Fitting a nanobody to a winged helix-turn-helix protein

How do you bind a surface where greasy side chains sit among charged ones? Covering hydrocarbon usually pays, but taking water away from a charge is costly unless the binder offers something in return. That is the problem posed by our target, a winged helix-turn-helix domain-containing protein from Burkholderiaceae, whose site mixes leucines, valines and arginines on strands with acidic residues on a loop.

The target sequence is: MQVEKQIQEADGSAWTALVRVQGVLYVASYVANRLSVRLGPYKHAPRRPRWAEEHVKRWAEQQIASLPADWICKHRELYE

Our starting binder is a nanobody of 125 residues: QVQLVESGGGLVQPGGSLRLSCAASGFKFSAFDMNWVRQPPGKGLEWVSDILPGSILITYADSVEGRFTIIRDNDKKMVYLQMTSLKTEDTAVYYCARGNLDAPFTPDVRAMVYEGQGTQVTVSS

Every structure and binding effect here is a computational prediction, and none comes from a laboratory measurement. Residues are numbered sequentially along each chain, with no antibody numbering scheme.

At the outset, the binder's Ser30 meets the target loop carrying Glu9, Asp11 and Ser13. The binder's Ile56 and Leu57 lie against target Leu18, its Leu101 rests on target Val31, and its Asp102 forms a salt bridge with target Arg34. Each candidate makes substitutions in the best design so far, initially this nanobody, and is compared with it.

We begin with histidine in place of Ser30, glutamine in place of Asp33 and tryptophan in place of Leu57. The prediction places this candidate far below the starting design. His30 keeps serine's hydrogen bonds to target Asp11 and Ser13, and position 33 has no steady contact before or after. Trp57 adds target Leu25 and Tyr42 to leucine's partners, Leu18 and Pro41, while the backbone of binder Gly54 loses its hydrogen bond to target Glu9. A wider reach evidently does not guarantee a better fit.

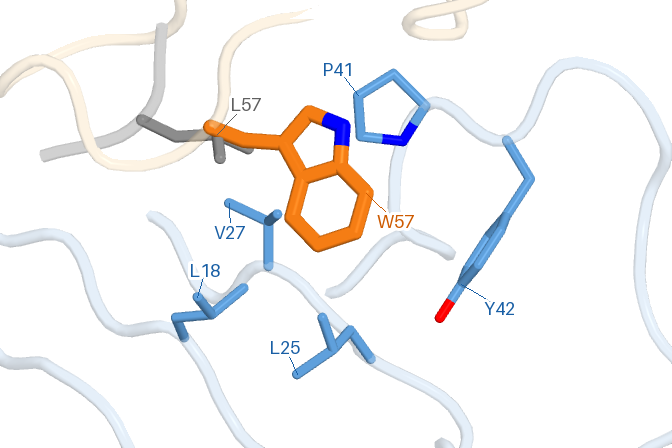
Tryptophan in place of Leu57 near target Leu18, Leu25, Pro41 and Tyr42, with the old side chain gray, the new one orange and target residues blue. Only one of the repeated predictions is pictured each time, with dashes for its possible hydrogen bonds; the text goes by what most predictions agree on, which may be fewer bonds.

Now take tryptophan in place of Ala31 and glutamine in place of Phe105. Against the starting design, this candidate is predicted to bind far more weakly. Alanine touched target Ser13, whereas tryptophan hydrogen-bonds to it and reaches target Val31 and Ala32. Binder Ser30 loses its own bond to that serine, and position 105 moves from target Pro41 to Leu39. Crowding at the loop or the loss of phenylalanine's ring could be responsible.

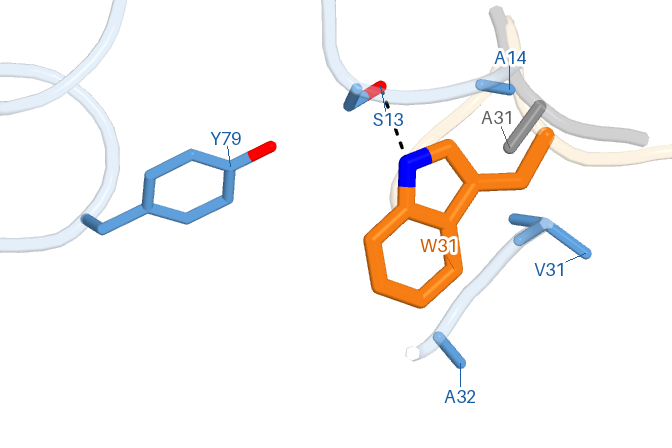
Tryptophan in place of Ala31, with target Ser13, Val31 and Ala32.

Next comes tyrosine in place of both Leu52 and Leu101. The computed verdict is strongly destabilizing for binding. Tyr52 leans on target Val27, which leucine only grazed, and Tyr101 stays on target Val31. These contacts do not explain the drop.

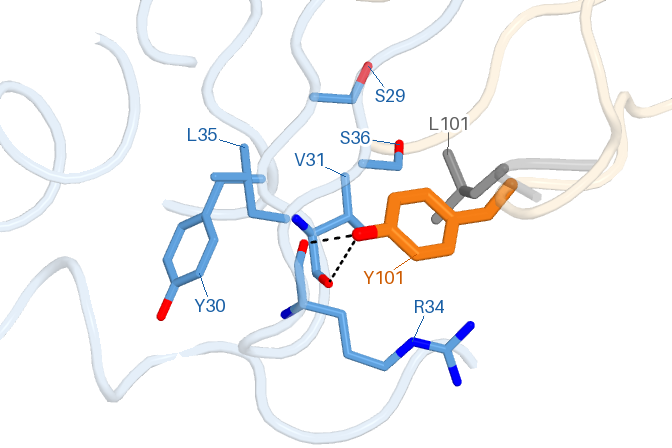
Tyrosine in place of Leu101, with target Val31, Arg34 and Ser36.

Consider lysine in place of Ser30 with proline in place of Leu101. By the model's reckoning, this is a weaker binder than the starting design. Lysine trades serine's hydrogen bonds for a salt bridge to target Asp11, a sensible pairing of charges. Proline, however, leaves target Val31 and only brushes Ser36 and Arg38, and binder Gly54 loses its hydrogen bond. The losses may outweigh the new bridge.

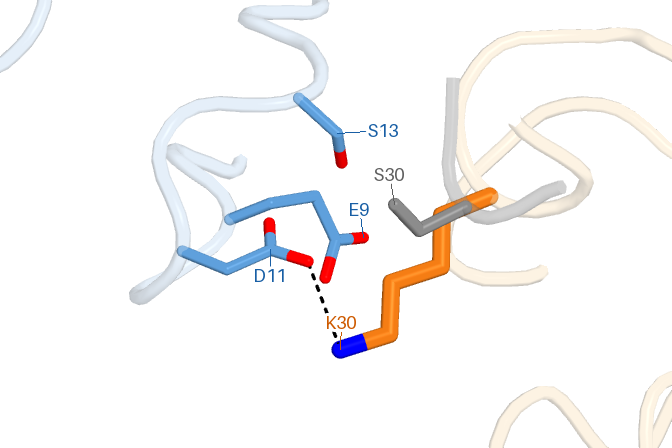
Lysine in place of Ser30, with target Glu9, Asp11 and Ser13.

We turn to glutamine in place of Ser30 and asparagine in place of Thr106. The modeled complex suggests that the pair loosens binding. Glutamine preserves serine's contacts, and Asn106 skims the target from Arg38 to Tyr42, where threonine had no steady partner. The binder's Leu57 and Phe105 gain packing, but its Ala31, Gly54 and Ile56 each lose a contact, so the longer side chains may be shifting the fit.

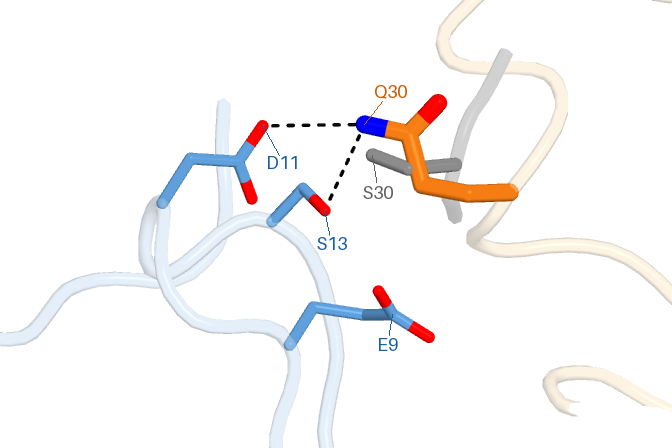
Glutamine in place of Ser30, with target Glu9, Asp11 and Ser13.

With valine in place of Pro53 and histidine in place of Gly54, the calculation puts the candidate far below the starting design. Valine settles on target Thr16, which proline scarcely reached. Histidine hydrogen-bonds to target Glu9, as glycine's backbone did, and adds packing on Ile7. Meanwhile binder Ser30 loses both hydrogen bonds and Ala31 leaves target Ser13. Proline and glycine have unusual backbone preferences, so replacing them may reshape the loop at its neighbors' expense.

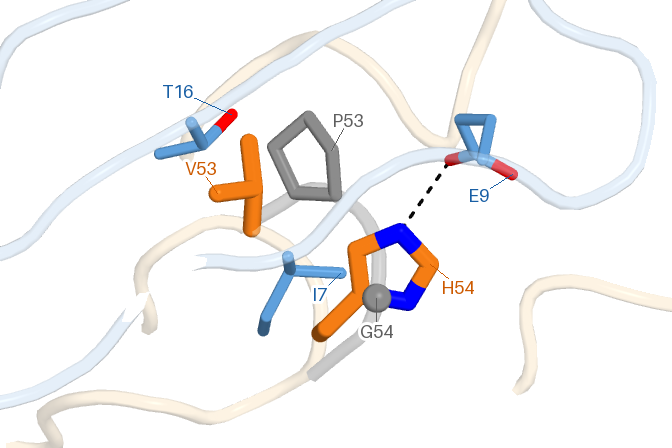
Histidine in place of Gly54 and valine in place of Pro53, with target Ile7, Glu9 and Thr16.

Suppose we have threonine in place of Ser30, leucine in place of Ala31 and phenylalanine in place of Leu57. Compared with the starting design, expected binding is far weaker. The original residues held the loop around target Ser13 and the patch at Leu18 and Pro41. The candidate cannot be placed reliably on the target, so we have no new contacts to interpret.

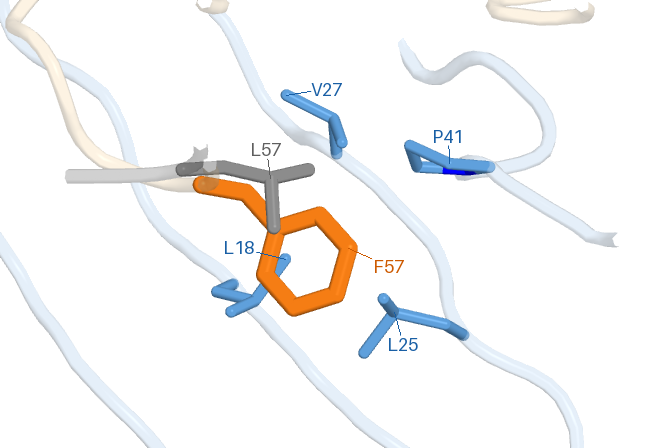
Phenylalanine in place of Leu57, with target Leu18, Leu25, Val27 and Pro41.

Another candidate has leucine in place of Ala31 and phenylalanine in place of Thr59. The predicted effect on binding is heavily destabilizing. Alanine sat against target Ser13 and threonine against target Pro41. Both replacements are bulkier and might not fit, but with no trustworthy arrangement of the complex, that remains a guess.

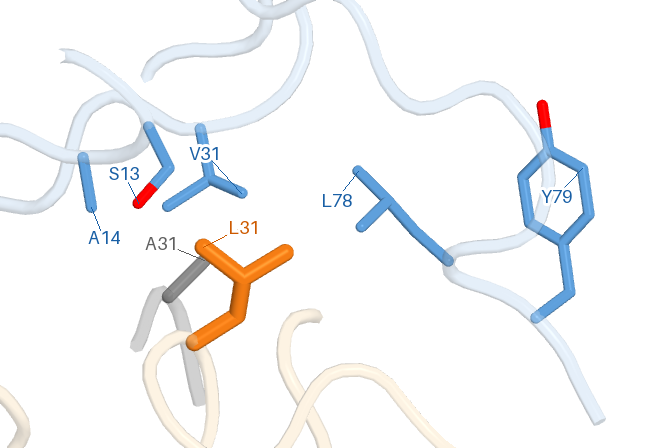
Leucine in place of Ala31, with target Ser13, Ala14, Val31 and Tyr79.

Lysine in place of Ser30 returns, now with threonine in place of Pro107. The model reckons this a stronger binder than the starting design. Lysine again swaps hydrogen bonds for a salt bridge to target Asp11, and binder Gly54 again loses its bond. Thr107 rests on target Pro41, where proline made no steady contact, and binder Leu57 gains target Leu25. Since lysine also appeared in a losing candidate, its companion substitution seems to matter. Both substitutions carry forward into the best design so far. In its modeled complex, binder Lys28 lies on target Leu78 and Tyr79, Ala31 on target Val31, and Phe105 on target Val27 and Ser29.

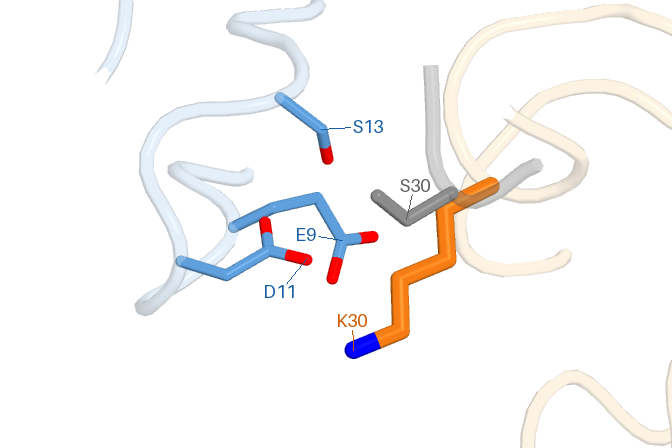
Lysine in place of Ser30, beside target Glu9, Asp11 and Ser13.

On that background come lysine in place of Ala31, isoleucine in place of Leu57 and leucine in place of Phe105. The modeling suggests that they loosen binding greatly. All three original residues touched hydrophobic target side chains, including Val31, Leu18 and Val27. A new charge and altered shapes could spoil that packing, but no dependable binding geometry emerges to tell us.

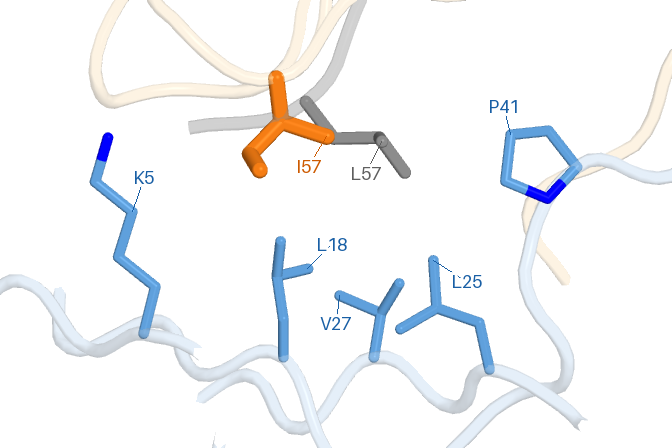
Isoleucine in place of Leu57, laid onto the earlier design's pose, with target Leu18, Leu25 and Pro41.

Now valine goes in place of both Lys28 and Ala31. The prediction ranks this far below the best design so far. Position 28 keeps target Tyr79 but lets go of Leu78. The binder's new Val31 retains the target's Val31 and adds its Ser13, Ala14 and Tyr79. Valine may be too short at the first position or too bulky at the second.

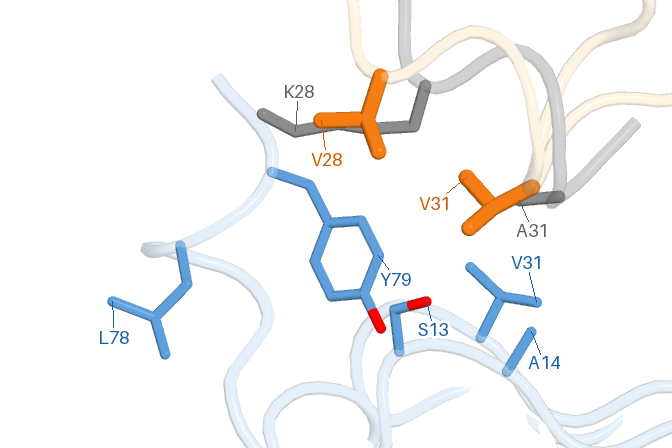
Valine in place of Ala31 and of Lys28, with target Ser13, Val31, Leu78 and Tyr79.

Pair valine in place of Lys28 with tyrosine in place of Leu101, and predicted binding is far weaker than for the best design so far. Val28 again misses target Leu78, while Tyr101 extends beyond target Val31 to Ala32 and Arg34. That arginine is the starting partner of binder Asp102, so a large ring there may intrude, although neither substitution is tested alone.

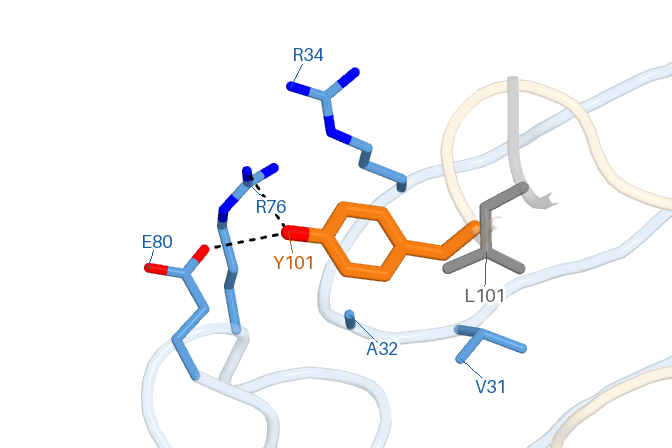
Tyrosine in place of Leu101, with target Val31, Ala32 and Arg34.

Next we have isoleucine in place of Lys28 and proline in place of both Leu101 and Ala111. The computed verdict is destabilizing for binding. Ile28 keeps target Leu78 but exchanges Tyr79 for His75. Pro101 leaves target Val31, and position 111 has no steady contact either way. Binder Pro104 also loses a backbone hydrogen bond to target Arg38, and Phe105 slips off target Ser29, suggesting that the binder's long loop sits less well.

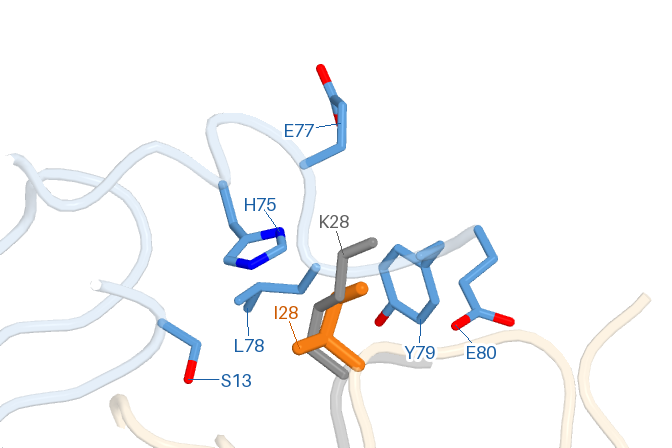
Isoleucine in place of Lys28, with target His75, Leu78 and Tyr79.

Take lysine in place of Leu101 and tyrosine in place of Phe105. By the model's estimate, this is a much weaker binder than the best design so far. Tyrosine keeps the ring on target Val27 and Ser29 and adds a hydrogen bond to the serine. Lysine abandons target Val31 and just grazes Arg34. Trading hydrophobic packing for a positive charge near another plausibly costs more than the hydrogen bond returns.

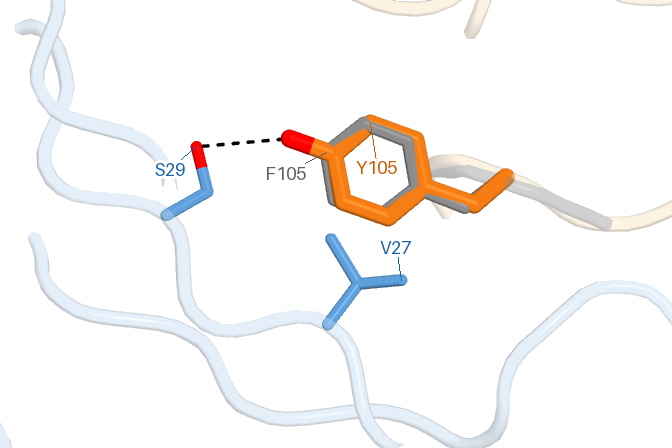
Tyrosine in place of Phe105, with target Val27 and Ser29.

Now consider isoleucine in place of Lys28 with proline in place of Thr106. The modeled complex suggests that this tightens binding. Isoleucine holds both target Leu78 and Tyr79, as lysine did, without bringing a charge to that greasy patch. Proline lies along target Leu39, Gly40 and Pro41, whereas threonine only brushed Arg38. Binder Lys30 gains packing on the acidic loop, though Ile56 loses some contacts and Pro104 loses its hydrogen bond. Better nonpolar packing may explain the gain, and both substitutions carry forward.

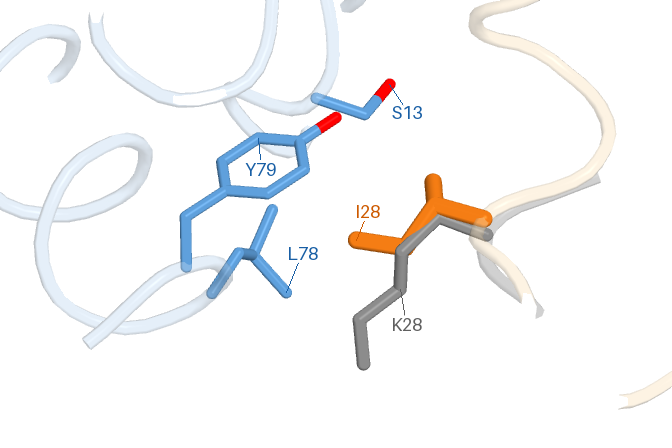
Isoleucine in place of Lys28, with target Ser13, Leu78 and Tyr79.

Then come tyrosine in place of Phe32, proline in place of Leu101 and threonine in place of Pro106. The calculation places this candidate above the best design so far. Tyr32 and Pro101 both keep their predecessors' contact with target Val31. The restored Thr106 exchanges proline's packing on target Leu39 and Pro41 for Val27 and Arg38, keeps Gly40, and hydrogen-bonds to Leu39, backbone to backbone. Binder Lys30 gains a salt bridge to target Glu9, and Asp102 a hydrogen bond to target Ser36. Pro101 missed the valine in earlier candidates, so its fit seems to depend on the surrounding sequence. All three substitutions are kept.

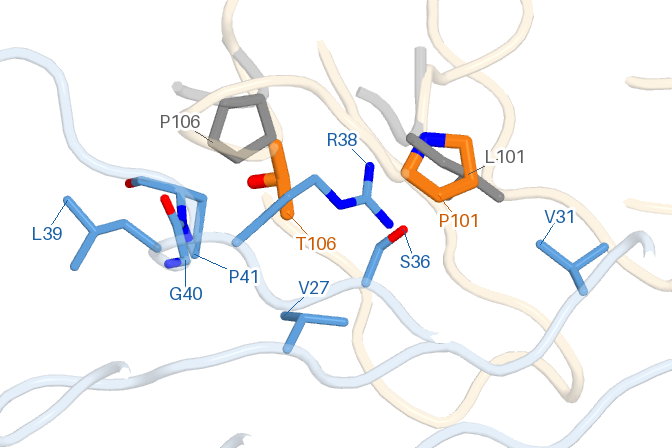
Threonine in place of Pro106 and proline in place of Leu101, with target Val27, Val31, Arg38 and Leu39.

That candidate is the best overall, predicted to bind far better than the start, with a confidently modeled interface. Its new residues are Ile28, Lys30, Tyr32, Pro101 and Thr107.

The final sequence is: QVQLVESGGGLVQPGGSLRLSCAASGFIFKAYDMNWVRQPPGKGLEWVSDILPGSILITYADSVEGRFTIIRDNDKKMVYLQMTSLKTEDTAVYYCARGNPDAPFTTDVRAMVYEGQGTQVTVSS

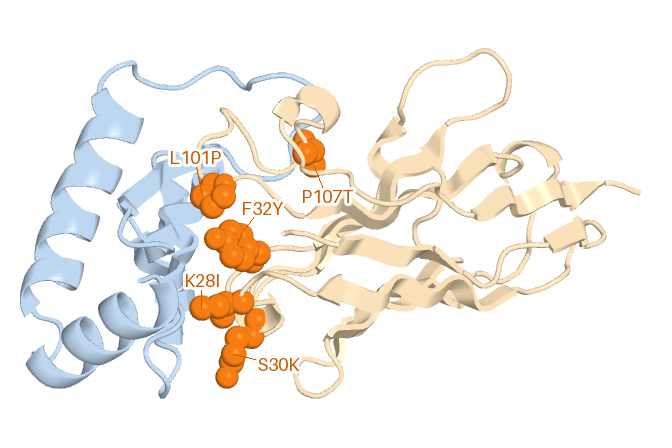
The whole final complex, with the target pale blue, the binder pale orange and side chains that differ from the start as orange spheres.

So what does this target want? The substitutions came in groups, so the lessons are inferences. The predictions favor a nonpolar side chain at binder position 28 that spans target Leu78 and Tyr79, and a positive one at 30 facing target Glu9 and Asp11. They favor a design that keeps aspartates at 33 and 102 opposite target Arg38 and Arg34, and aliphatic residues at 52, 56 and 57 over target Val27, Ile7 and Leu18. They also favor an aromatic at 32 and a compact nonpolar residue at 101 against target Val31, with the binder's Pro104, Phe105, Thr106 and Thr107 lying along target Arg38 to Tyr42 and pairing backbones at Leu39.

The predictions go against candidates that enlarge binder Ala31, shorten position 28 to valine, put tyrosine or lysine at 101, or replace Leu57, Phe105 or the Pro53 and Gly54 pair. On this surface, they favor matched charges and a well-seated loop over added bulk.